# Substitutions in a helical minibinder against an ArsR/SmtB transcription factor

A phenylalanine, set among leucines on a helix, is the landmark of this binding site. It belongs to the target, an ArsR/SmtB family transcription factor from Marinitoga.

Target sequence: MKNLLYKWGDIIFEKDVEKLANVFSVLGSPIRIKILSLLLERPYCVNHISKSLNISQPLASQHLKSLKENGFVICERDAQRIRYKISSEEFKEFLNKLISEIKKLEVIK

Starting minibinder, 94 residues: SKSLKEMVEDAMDRFIDFNERLVAAVGGDSLLLAIAYLRILTREFIAFLREYIEEFADDEDEAEEILDAVDDFEDEMDDYLDDYMEMYREAQAQ

Co-folded model of the target and the binder:
């Protein structure tokens, strides 16, 4: 019985719902979701993200800063450029599942 | 000392409470993401409950009884998630 609640108790029943709601507030931006969708493919620099989404580099940089501050992306130096990538493989897998589920909900409804 | 059935029912009740608290805490723009998350989580939770019950029930009669309760819970969760989707659509209409 301890094992029944171990995983679920630590994740669901003991966690602060307000912190989880804040995570969804950060992820719920259309621009930030599009940025994350690009980064699911591979790491990109701000210039590529800006061009791909047809937004200014300052705006792209502002959203990337927000994603980084909330732990969703990290940056790495590639020669003279900084590239952004999804912070972990676990989060990458979660994002793929989440995006796929949203598509199902929009089709059904 | 709780029975397996009582522990599973308590876990299912806590899961519903978590869903309702999360839906209440998110804003309208974020509600779709929360619903998508809860659908994923519900499937994982139900799969876990079924596996655990089959492994640890004392006999087949106990397992069948508790699995029937999980089946009812699955139907109930489908209804909750549909209700949450209606809440989302109403929020978007405003």
């Amino acid at each position: 019985m301890k094992n029944l609640l171990y995983k679920w108790g630590d994740i669901i029943f003991e966690k602060d719902v307000e912190k989880l709601a804040n995570v969804f507030s950060v992820l719920g931006s259309p621009i930030r979701i599009k940025i994350l969708s690009l980064l699911l493919e591979r790491p990109y620099c701000v210039n590529h993200i800006s061009k791909s989404l047809n937004i200014s580099q300052p705006l792209a940089s502002q959203h990337l800063k927000s994603l980084k501050e909330n732990g969703f992306v990290i940056c790495e130096r590639d020669a003279q450029r900084i590239r952004y990538k999804i912070s972990s493989e676990e989060f990458k897998e979660f994002l793929n599942k989440l995006i796929s589920e949203i598509k199902k909900l929009e089709v059904i409804k | 000392s709780k029975s397996l059935k009582e522990m599973v029912e308590d876990a299912m009740d806590r899961f519903i409470d978590f869903n309702e608290r999360l839906v209440a805490a998110v804003g309208g723009d974020s509600l779709l993401l929360a619903i998508a998350y809860l659908r994923i989580l519900t499937r994982e939770f139900i799969a876990f409950l079924r596996e655990y019950i089959e492994e640890f029930a004392d006999d087949e009669d106990e397992a069948e009884e508790i699995l029937d309760a999980v089946d009812d819970f699955e139907d109930e969760m489908d209804d909750y998630l549909d209700d949450y989707m209606e809440m989302y659509r109403e929020a978007q209409a405003q």

Every structure and every effect on binding here is a computer prediction, not a measurement.

That phenylalanine, target Phe24, meets binder Leu22, Ser30, Leu33, Ala34 and Tyr37. The binder's second helix supplies most of the interface, reaching target Trp8 toward one end and target Ile102 and Leu105 toward the other, while its first helix lies against target Val17 and Leu20. All substitutions are in the binder. Each variant is built on and compared with the current lead, initially the starting design.

## Variant 1: Arg21Tyr + Ala36Met

Arg21, in the first helix, rests on target Val17, and Ala36, in the second, sits against target Glu101. With tyrosine and methionine in their places, the design ranks far lower. The binder can no longer be placed reliably on the target, so there are no new contacts to read. Methionine may crowd the space that alanine fills, but either substitution could be responsible.

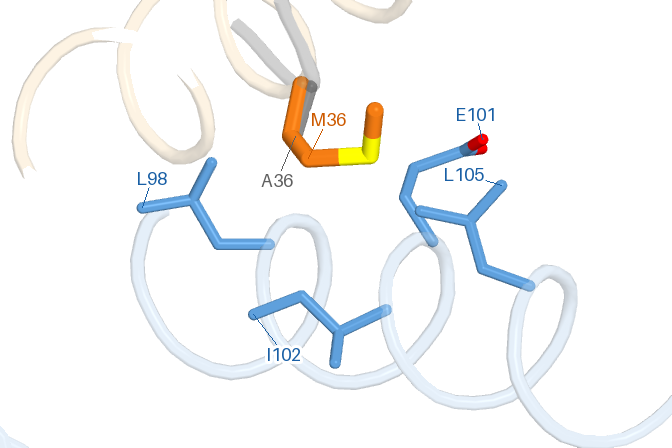
Ala36Met near target Leu98, Glu101, Ile102 and Leu105, with the old side chain gray, the new one orange and target residues blue. Dashes in these pictures mark polar contacts in a single prediction; only those that persist from model to model count as bonds in the text.

## Variant 2: Leu32Phe + Leu33Phe

Two adjacent leucines in the second helix become aromatic. Leu32 touches target Leu105, while Leu33 nestles among target Phe24, Leu27, Leu98 and Ile102. The pair comes out behind in the prediction. Phe32 adds target Ile102, but Phe33 trades target Leu27 and Leu98 for target Gly28 and Ile33, and binder Arg39 loses its salt bridge to target Glu101. A flat ring may fit this hollow less well than a branched chain.

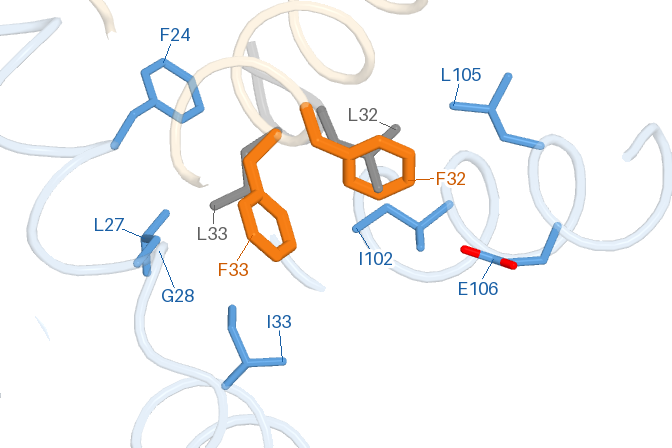
Leu32Phe + Leu33Phe among target Phe24, Leu27, Ile102 and Leu105.

## Variant 3: Asp29Leu

Asp29, at the start of the second helix, has no lasting contact with the target. Leucine here is predicted to be helpful, and this variant becomes the current lead. The new side chain lies across target Gly28, Ser29 and Pro30, where a loop runs into a helix. Covering this turn with a nonpolar group probably outweighs the packing lost elsewhere, including that of binder Phe18 on target Ile12.

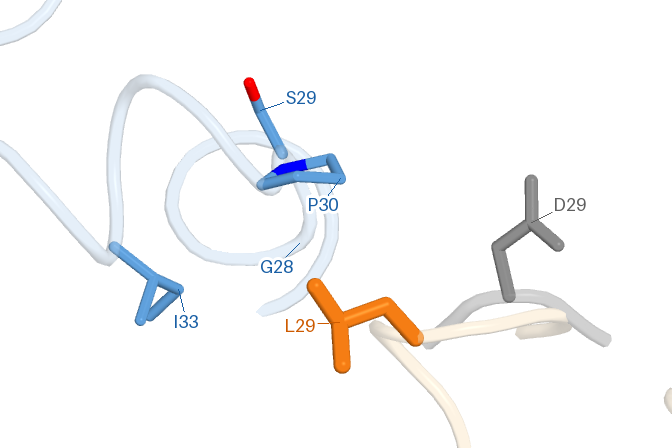
Asp29Leu beside target Gly28, Ser29, Pro30 and Ile33.

## Variant 4: Tyr37Leu + Tyr52Trp

Both tyrosines belong to the second helix: Tyr37 meets target Leu20, Phe24 and Phe94, and Tyr52 meets target Leu4. The variant falls far behind in the prediction. Leu37 keeps the same partners, but Trp52 finds no stable contact, and binder Leu41 leaves target Ile11. Leucine may fill its site less completely than the ring, or tryptophan may not fit beside target Leu4; the effects cannot be separated.

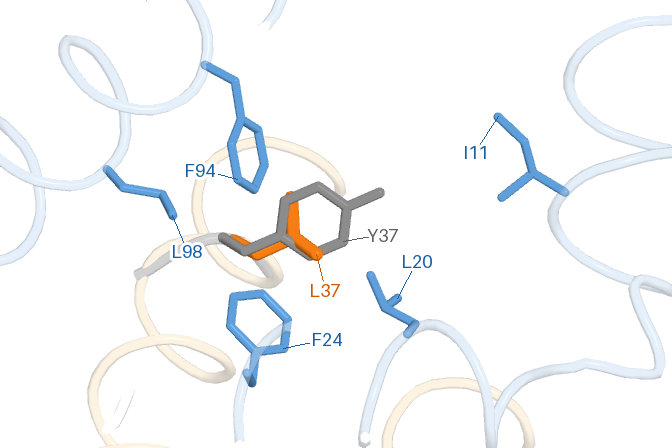
Tyr37Leu with target Ile11, Leu20, Phe24 and Phe94.

## Variant 5: Phe18Trp

Phe18 reaches from the first helix to target Ile11, Val17 and Leu20. With the larger tryptophan, the design ranks lower. Trp18 still touches target Val17 and Leu20 but misses Ile11, which suggests that the wider indole cannot settle where the phenyl ring does.

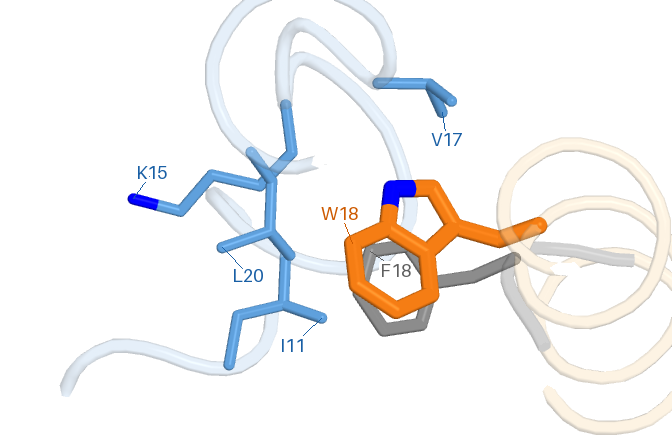
Phe18Trp near target Ile11, Lys15, Val17 and Leu20.

## Variant 6: Leu32Ala + Ala36Asp

In the current lead, Leu32 only grazes target Ile102, Leu105 and Glu106, while Ala36 lies against target Leu98 and Glu101. Shortening one and charging the other is predicted to be very harmful, and no dependable arrangement of the complex emerges. A carboxylate between a leucine and a glutamate would plausibly suffer both burial and repulsion, although the loss of binder Leu32 may contribute.

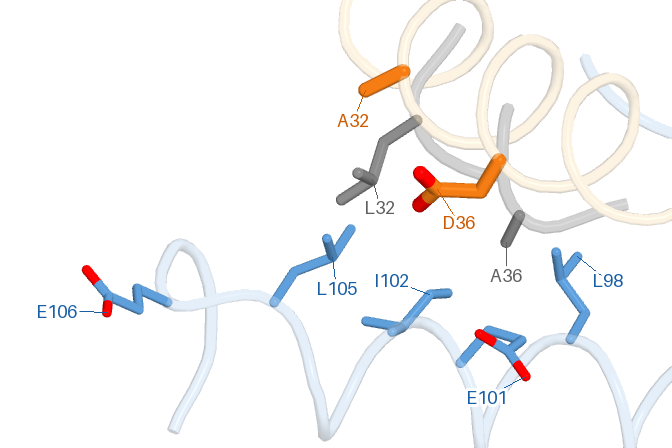
Leu32Ala + Ala36Asp facing target Leu98, Glu101, Ile102 and Leu105.

## Variant 7: Ala11Tyr + Arg89Gln

Ala11, in the first helix, brushes target Ile12. Arg89, in the third, hydrogen-bonds to the backbone of target Leu105 and leans on target Lys109. Replacing both leaves the ranking about the same, and the current lead stays. Tyr11 picks up target Leu5 and Phe13, whereas Gln89 loses its hold on the target. A gain may cancel a loss, or neither position may matter much.

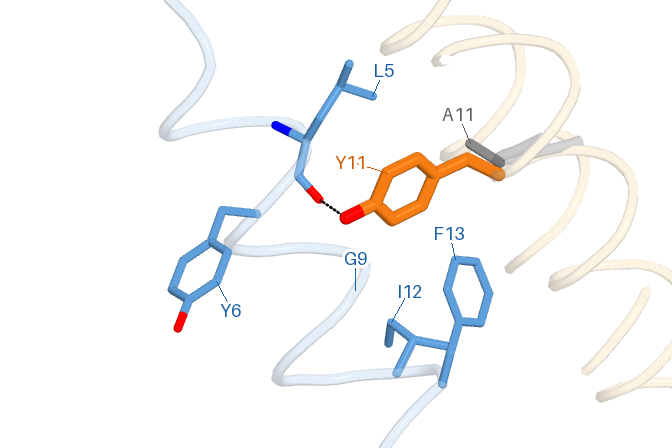
Ala11Tyr near target Leu5, Ile12 and Phe13.

## Variant 8: Leu33Ala + Leu41Phe

Leu33 occupies the hollow formed by target Phe24, Leu27, Ile33, Leu98 and Ile102. Two turns along, Leu41 touches target Trp8 and Ile11. This combination ranks lower. Ala33 reaches only target Phe24, while Phe41 spreads over target Trp8, Ile12 and Phe13. The likeliest cost is a hydrophobic hollow left partly empty, though the phenylalanine is not tested alone.

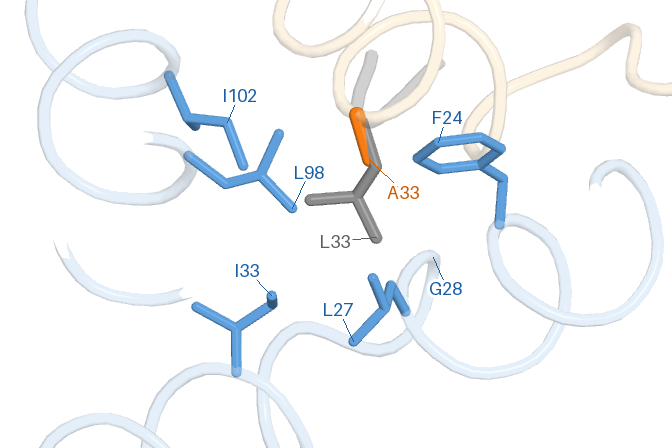
Leu33Ala among target Phe24, Leu27, Ile33, Leu98 and Ile102.

## Variant 9: Phe15Trp + Ala36Leu

Phe15, in the first helix, makes glancing contact with target Trp8 and Ile12, and Ala36 faces target Leu98 and Glu101. Enlarging both puts the design far behind in the prediction. Trp15 meets target Trp8 and Ile11, and Leu36 meets target Glu101, Ile102 and Leu105, but binder Arg39 no longer lies against target Glu101 and Leu105. Leucine may wedge the helices apart, which would fit the earlier replacements of Ala36, although each comes with a second substitution.

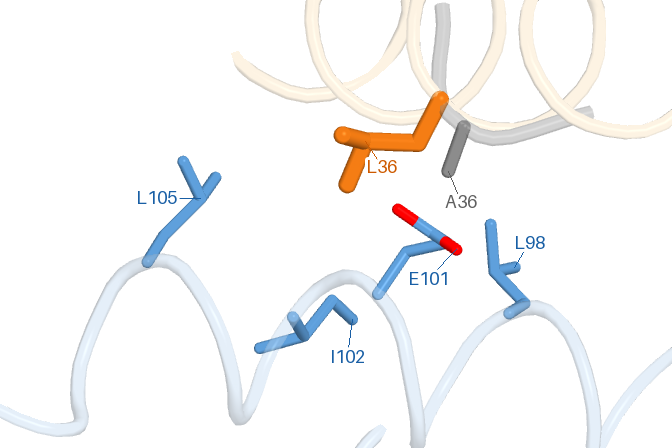
Ala36Leu facing target Leu98, Glu101, Ile102 and Leu105.

## Variant 10: Leu29Tyr + Leu33Ile

Leu29 covers target Gly28, Ser29 and Pro30, and Leu33 sits in the hollow beside target Phe24. With tyrosine and isoleucine, the design ranks higher and becomes the current lead. Both new residues keep their predecessors' partners. Nearby, binder Leu32 settles onto target Leu105 and Glu106, and binder Ala36 gains target Ile102. The ring may cover the turn more fully, and isoleucine may adjust how the helix sits, but this variant alone cannot divide the credit.

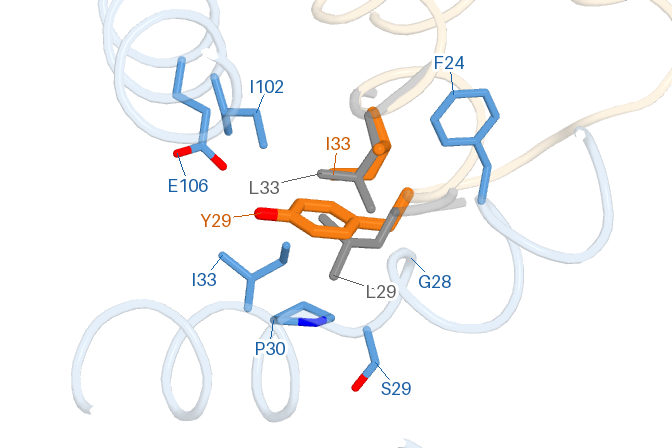
Leu29Tyr + Leu33Ile with target Phe24, Gly28, Ser29, Pro30 and Ile102.

## Variant 11: Val8Asp + Leu32Met

Val8, in the first helix, makes no persistent target contact, whereas Leu32 rests on target Leu105 and Glu106. Together these substitutions are predicted to be harmful. Met32 shifts to target Ile102 and Leu105, binder Tyr52 leaves target Leu4, and binder Glu44 gains a salt bridge to target Lys7. Flexible methionine may pack less firmly, or aspartate may unsettle the binder's own helix.

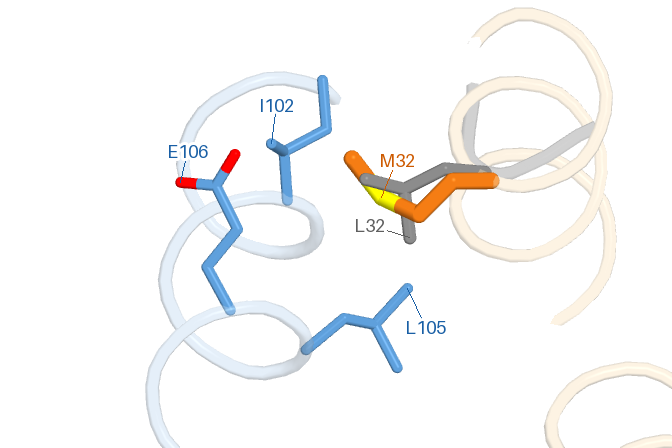
Leu32Met beside target Ile102, Leu105 and Glu106.

## Variant 12: Ala11Asn + Tyr29Leu

Ala11 now just reaches target Leu5, and Tyr29 lies over the target's Gly28 to Pro30 turn. The variant ranks below the current lead. Asn11 touches target Leu5 and Tyr6, and binder Asp10 gains a hydrogen bond to that tyrosine. Leu29 stays on the turn, but binder Ile33 loses target Ile33 and binder Phe48 loses target Leu4. The added first-helix contacts apparently do not make up for these losses and the missing ring.

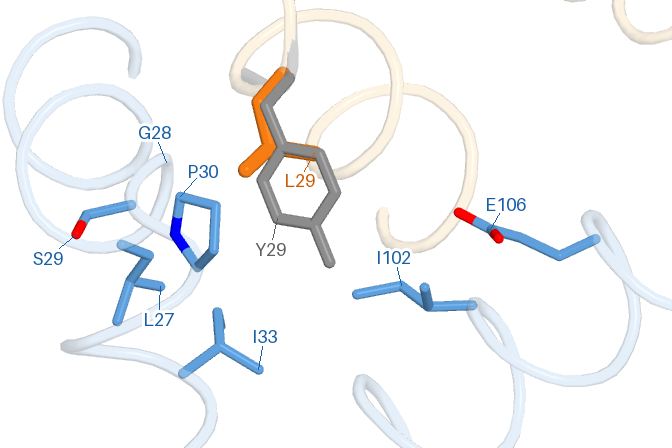
Tyr29Leu near target Gly28, Ser29, Pro30 and Ile33.

## Variant 13: Tyr29Leu

Here only Tyr29, on target Gly28, Ser29 and Pro30, is changed. Leucine comes out behind in the prediction, although it touches the same residues. This isolates a benefit from tyrosine and could account for the previous result. Aromatic rings often lie well against proline and the exposed backbone around glycine, which is a likely explanation here.

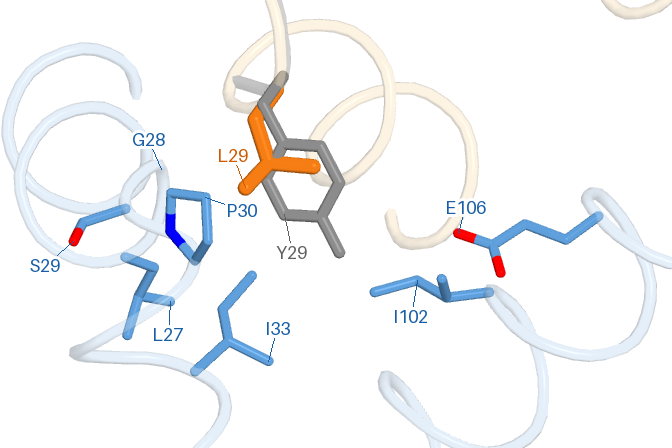
Tyr29Leu with target Leu27, Gly28, Ser29 and Pro30.

## Variant 14: Tyr29Leu + Ser30Ala

The same change at the target's turn is paired with one at Ser30, which touches target Phe24 and hydrogen-bonds to its backbone. The design ranks lower. Leu29 keeps its partners and Ala30 still touches target Phe24, but the hydrogen bond disappears with the hydroxyl. Since Tyr29Leu already ranks lower alone, the value of that bond remains uncertain.

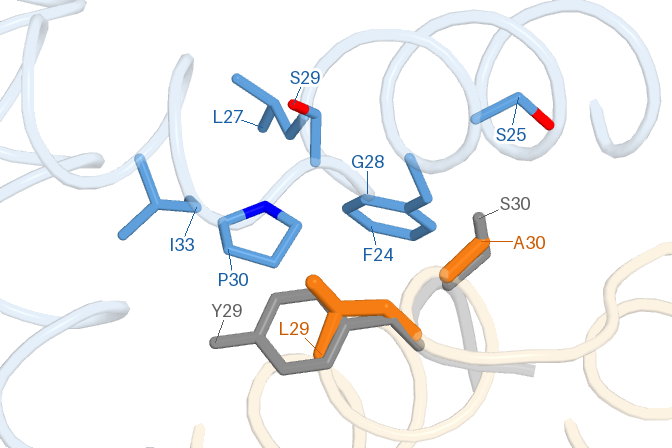
Tyr29Leu + Ser30Ala beside target Phe24, Gly28, Ser29 and Pro30.

## Variant 15: Met7Gln

Met7, in the first helix, lies against Met1 and Lys2 at the target's amino terminus. Glutamine is predicted to be harmless, but brings no advantage and is not carried forward. Gln7 has no lasting target contact, so packing against this probably mobile chain end seems to add little.

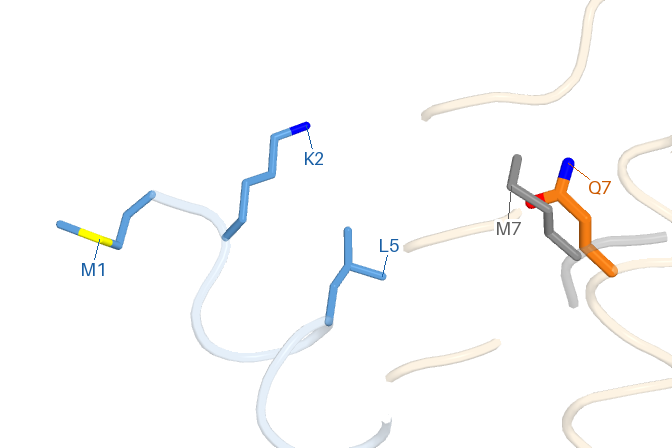
Met7Gln near target Met1, Lys2 and Leu5.

## Variant 16: Ile33Tyr

Binder Ile33 fills the hollow lined by target Phe24, Leu27, Ile33, Leu98 and Ile102. Tyrosine in its place ranks far lower. Like phenylalanine earlier, it misses target Leu27 and Leu98. Its neighbours suffer too, with binder Tyr29 losing target Ser29 and binder Leu32 losing target Glu106. The ring appears too bulky to seat itself, and its hydroxyl is probably a poor match for the nonpolar lining.

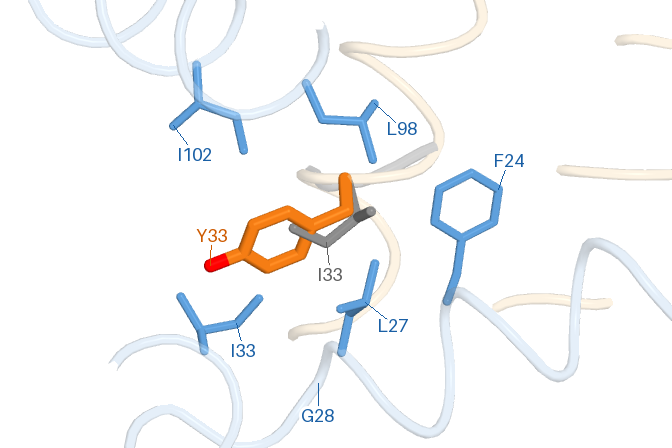
Ile33Tyr among target Phe24, Leu27, Ile33, Leu98 and Ile102.

## Variant 17: Ala11Asn

Ala11, in slight contact with target Leu5, now becomes asparagine on its own. The variant comes out level in the prediction and is not kept. Asn11 again meets target Leu5 and Tyr6, and binder Asp10 again hydrogen-bonds to target Tyr6. These extra edge contacts bring no evident benefit, which supports Tyr29Leu as the cause of the drop in variant 12.

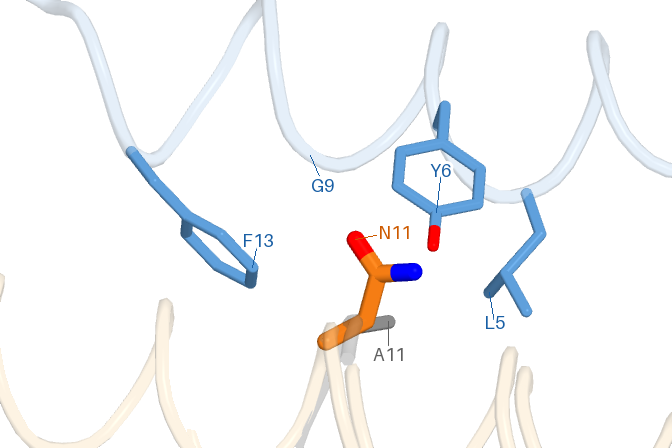
Ala11Asn beside target Leu5, Tyr6, Gly9 and Phe13.

## Variant 18: Ile40Leu

Ile40, midway along the second helix, presses against target Lys97, Leu98 and Glu101. Its isomer leucine ranks about the same, so isoleucine stays. Leu40 keeps those partners, which may explain the tolerance. Some nearby contacts lapse without apparent cost, including the salt bridge from binder Glu44 to target Lys97.

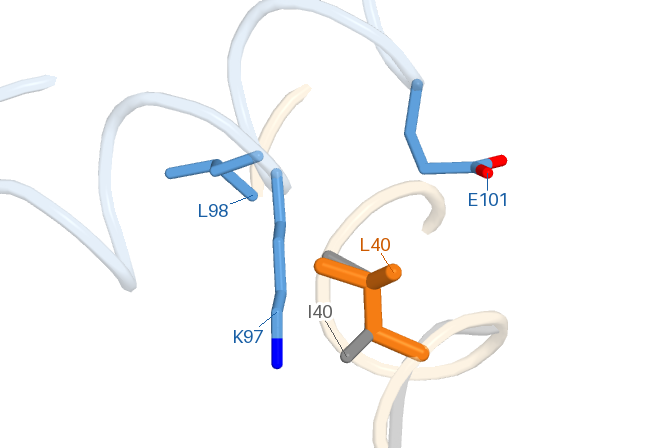
Ile40Leu facing target Lys97, Leu98 and Glu101.

## Variant 19: Ala34Met

Ala34, in the second helix, sits against target Phe24. Lengthening it to methionine is predicted to be harmful, and the current lead is unchanged. Met34 touches the same ring, but binder Leu22 moves off it and onto target Val17. The longer chain seems to displace a neighbour without finding new target surface of its own.

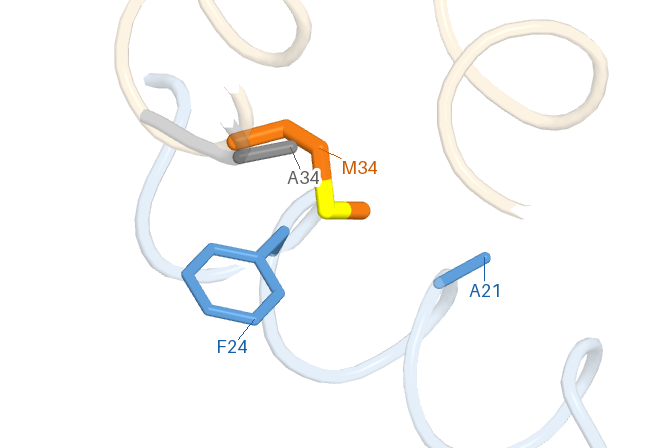
Ala34Met beside target Ala21 and Phe24.

## The resulting design

The best design overall carries Asp29Tyr + Leu33Ile, reached through variants 3 and 10. It ranks higher than the starting design, and its interface is predicted with confidence.

Final sequence: SKSLKEMVEDAMDRFIDFNERLVAAVGGYSLLIAIAYLRILTREFIAFLREYIEEFADDEDEAEEILDAVDDFEDEMDDYLDDYMEMYREAQAQ

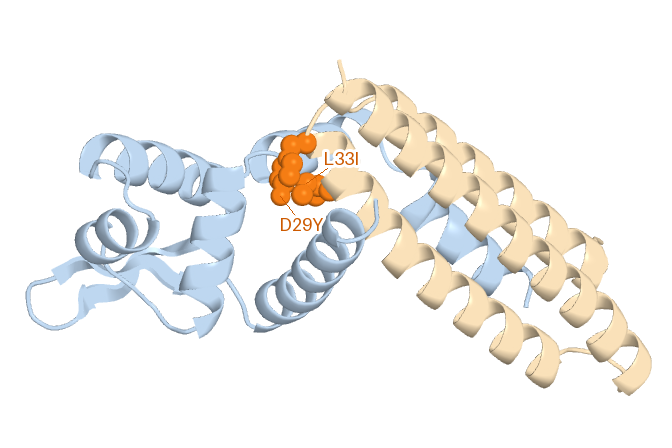
The whole final complex, with the target pale blue, the binder pale orange, and the changed side chains Tyr29 and Ile33 as orange spheres.

## What this target wants from a binder

The predictions favor a closely fitted hydrophobic helix face around target Phe24. At binder position 29, a side chain that covers the target's Gly28 to Pro30 turn does best, with tyrosine ahead of leucine and leucine ahead of aspartate. Position 33 suits a branched aliphatic residue, isoleucine or leucine, that reaches target Leu27 and Leu98. Tyrosine there is predicted to be very harmful, and paired variants with phenylalanine or alanine also rank lower.

Extra bulk is best avoided where the fit is already close. Alanine is favored over methionine at binder position 34, and phenylalanine over tryptophan at 18. Binder Ala36 probably needs to stay small, since every variant replacing it ranks far lower, though none changes it alone. The case for keeping binder Leu32, Tyr37 and Tyr52 likewise rests on paired substitutions.

Toward the rim, binder positions 7 and 11 accept polar side chains, and contacts gained or lost there make little predicted difference. Position 40 takes either isoleucine or leucine. Overall, the predictions favor an aromatic ring over the target's turn, a branched chain in the adjoining hollow, and small residues where the helices approach closely.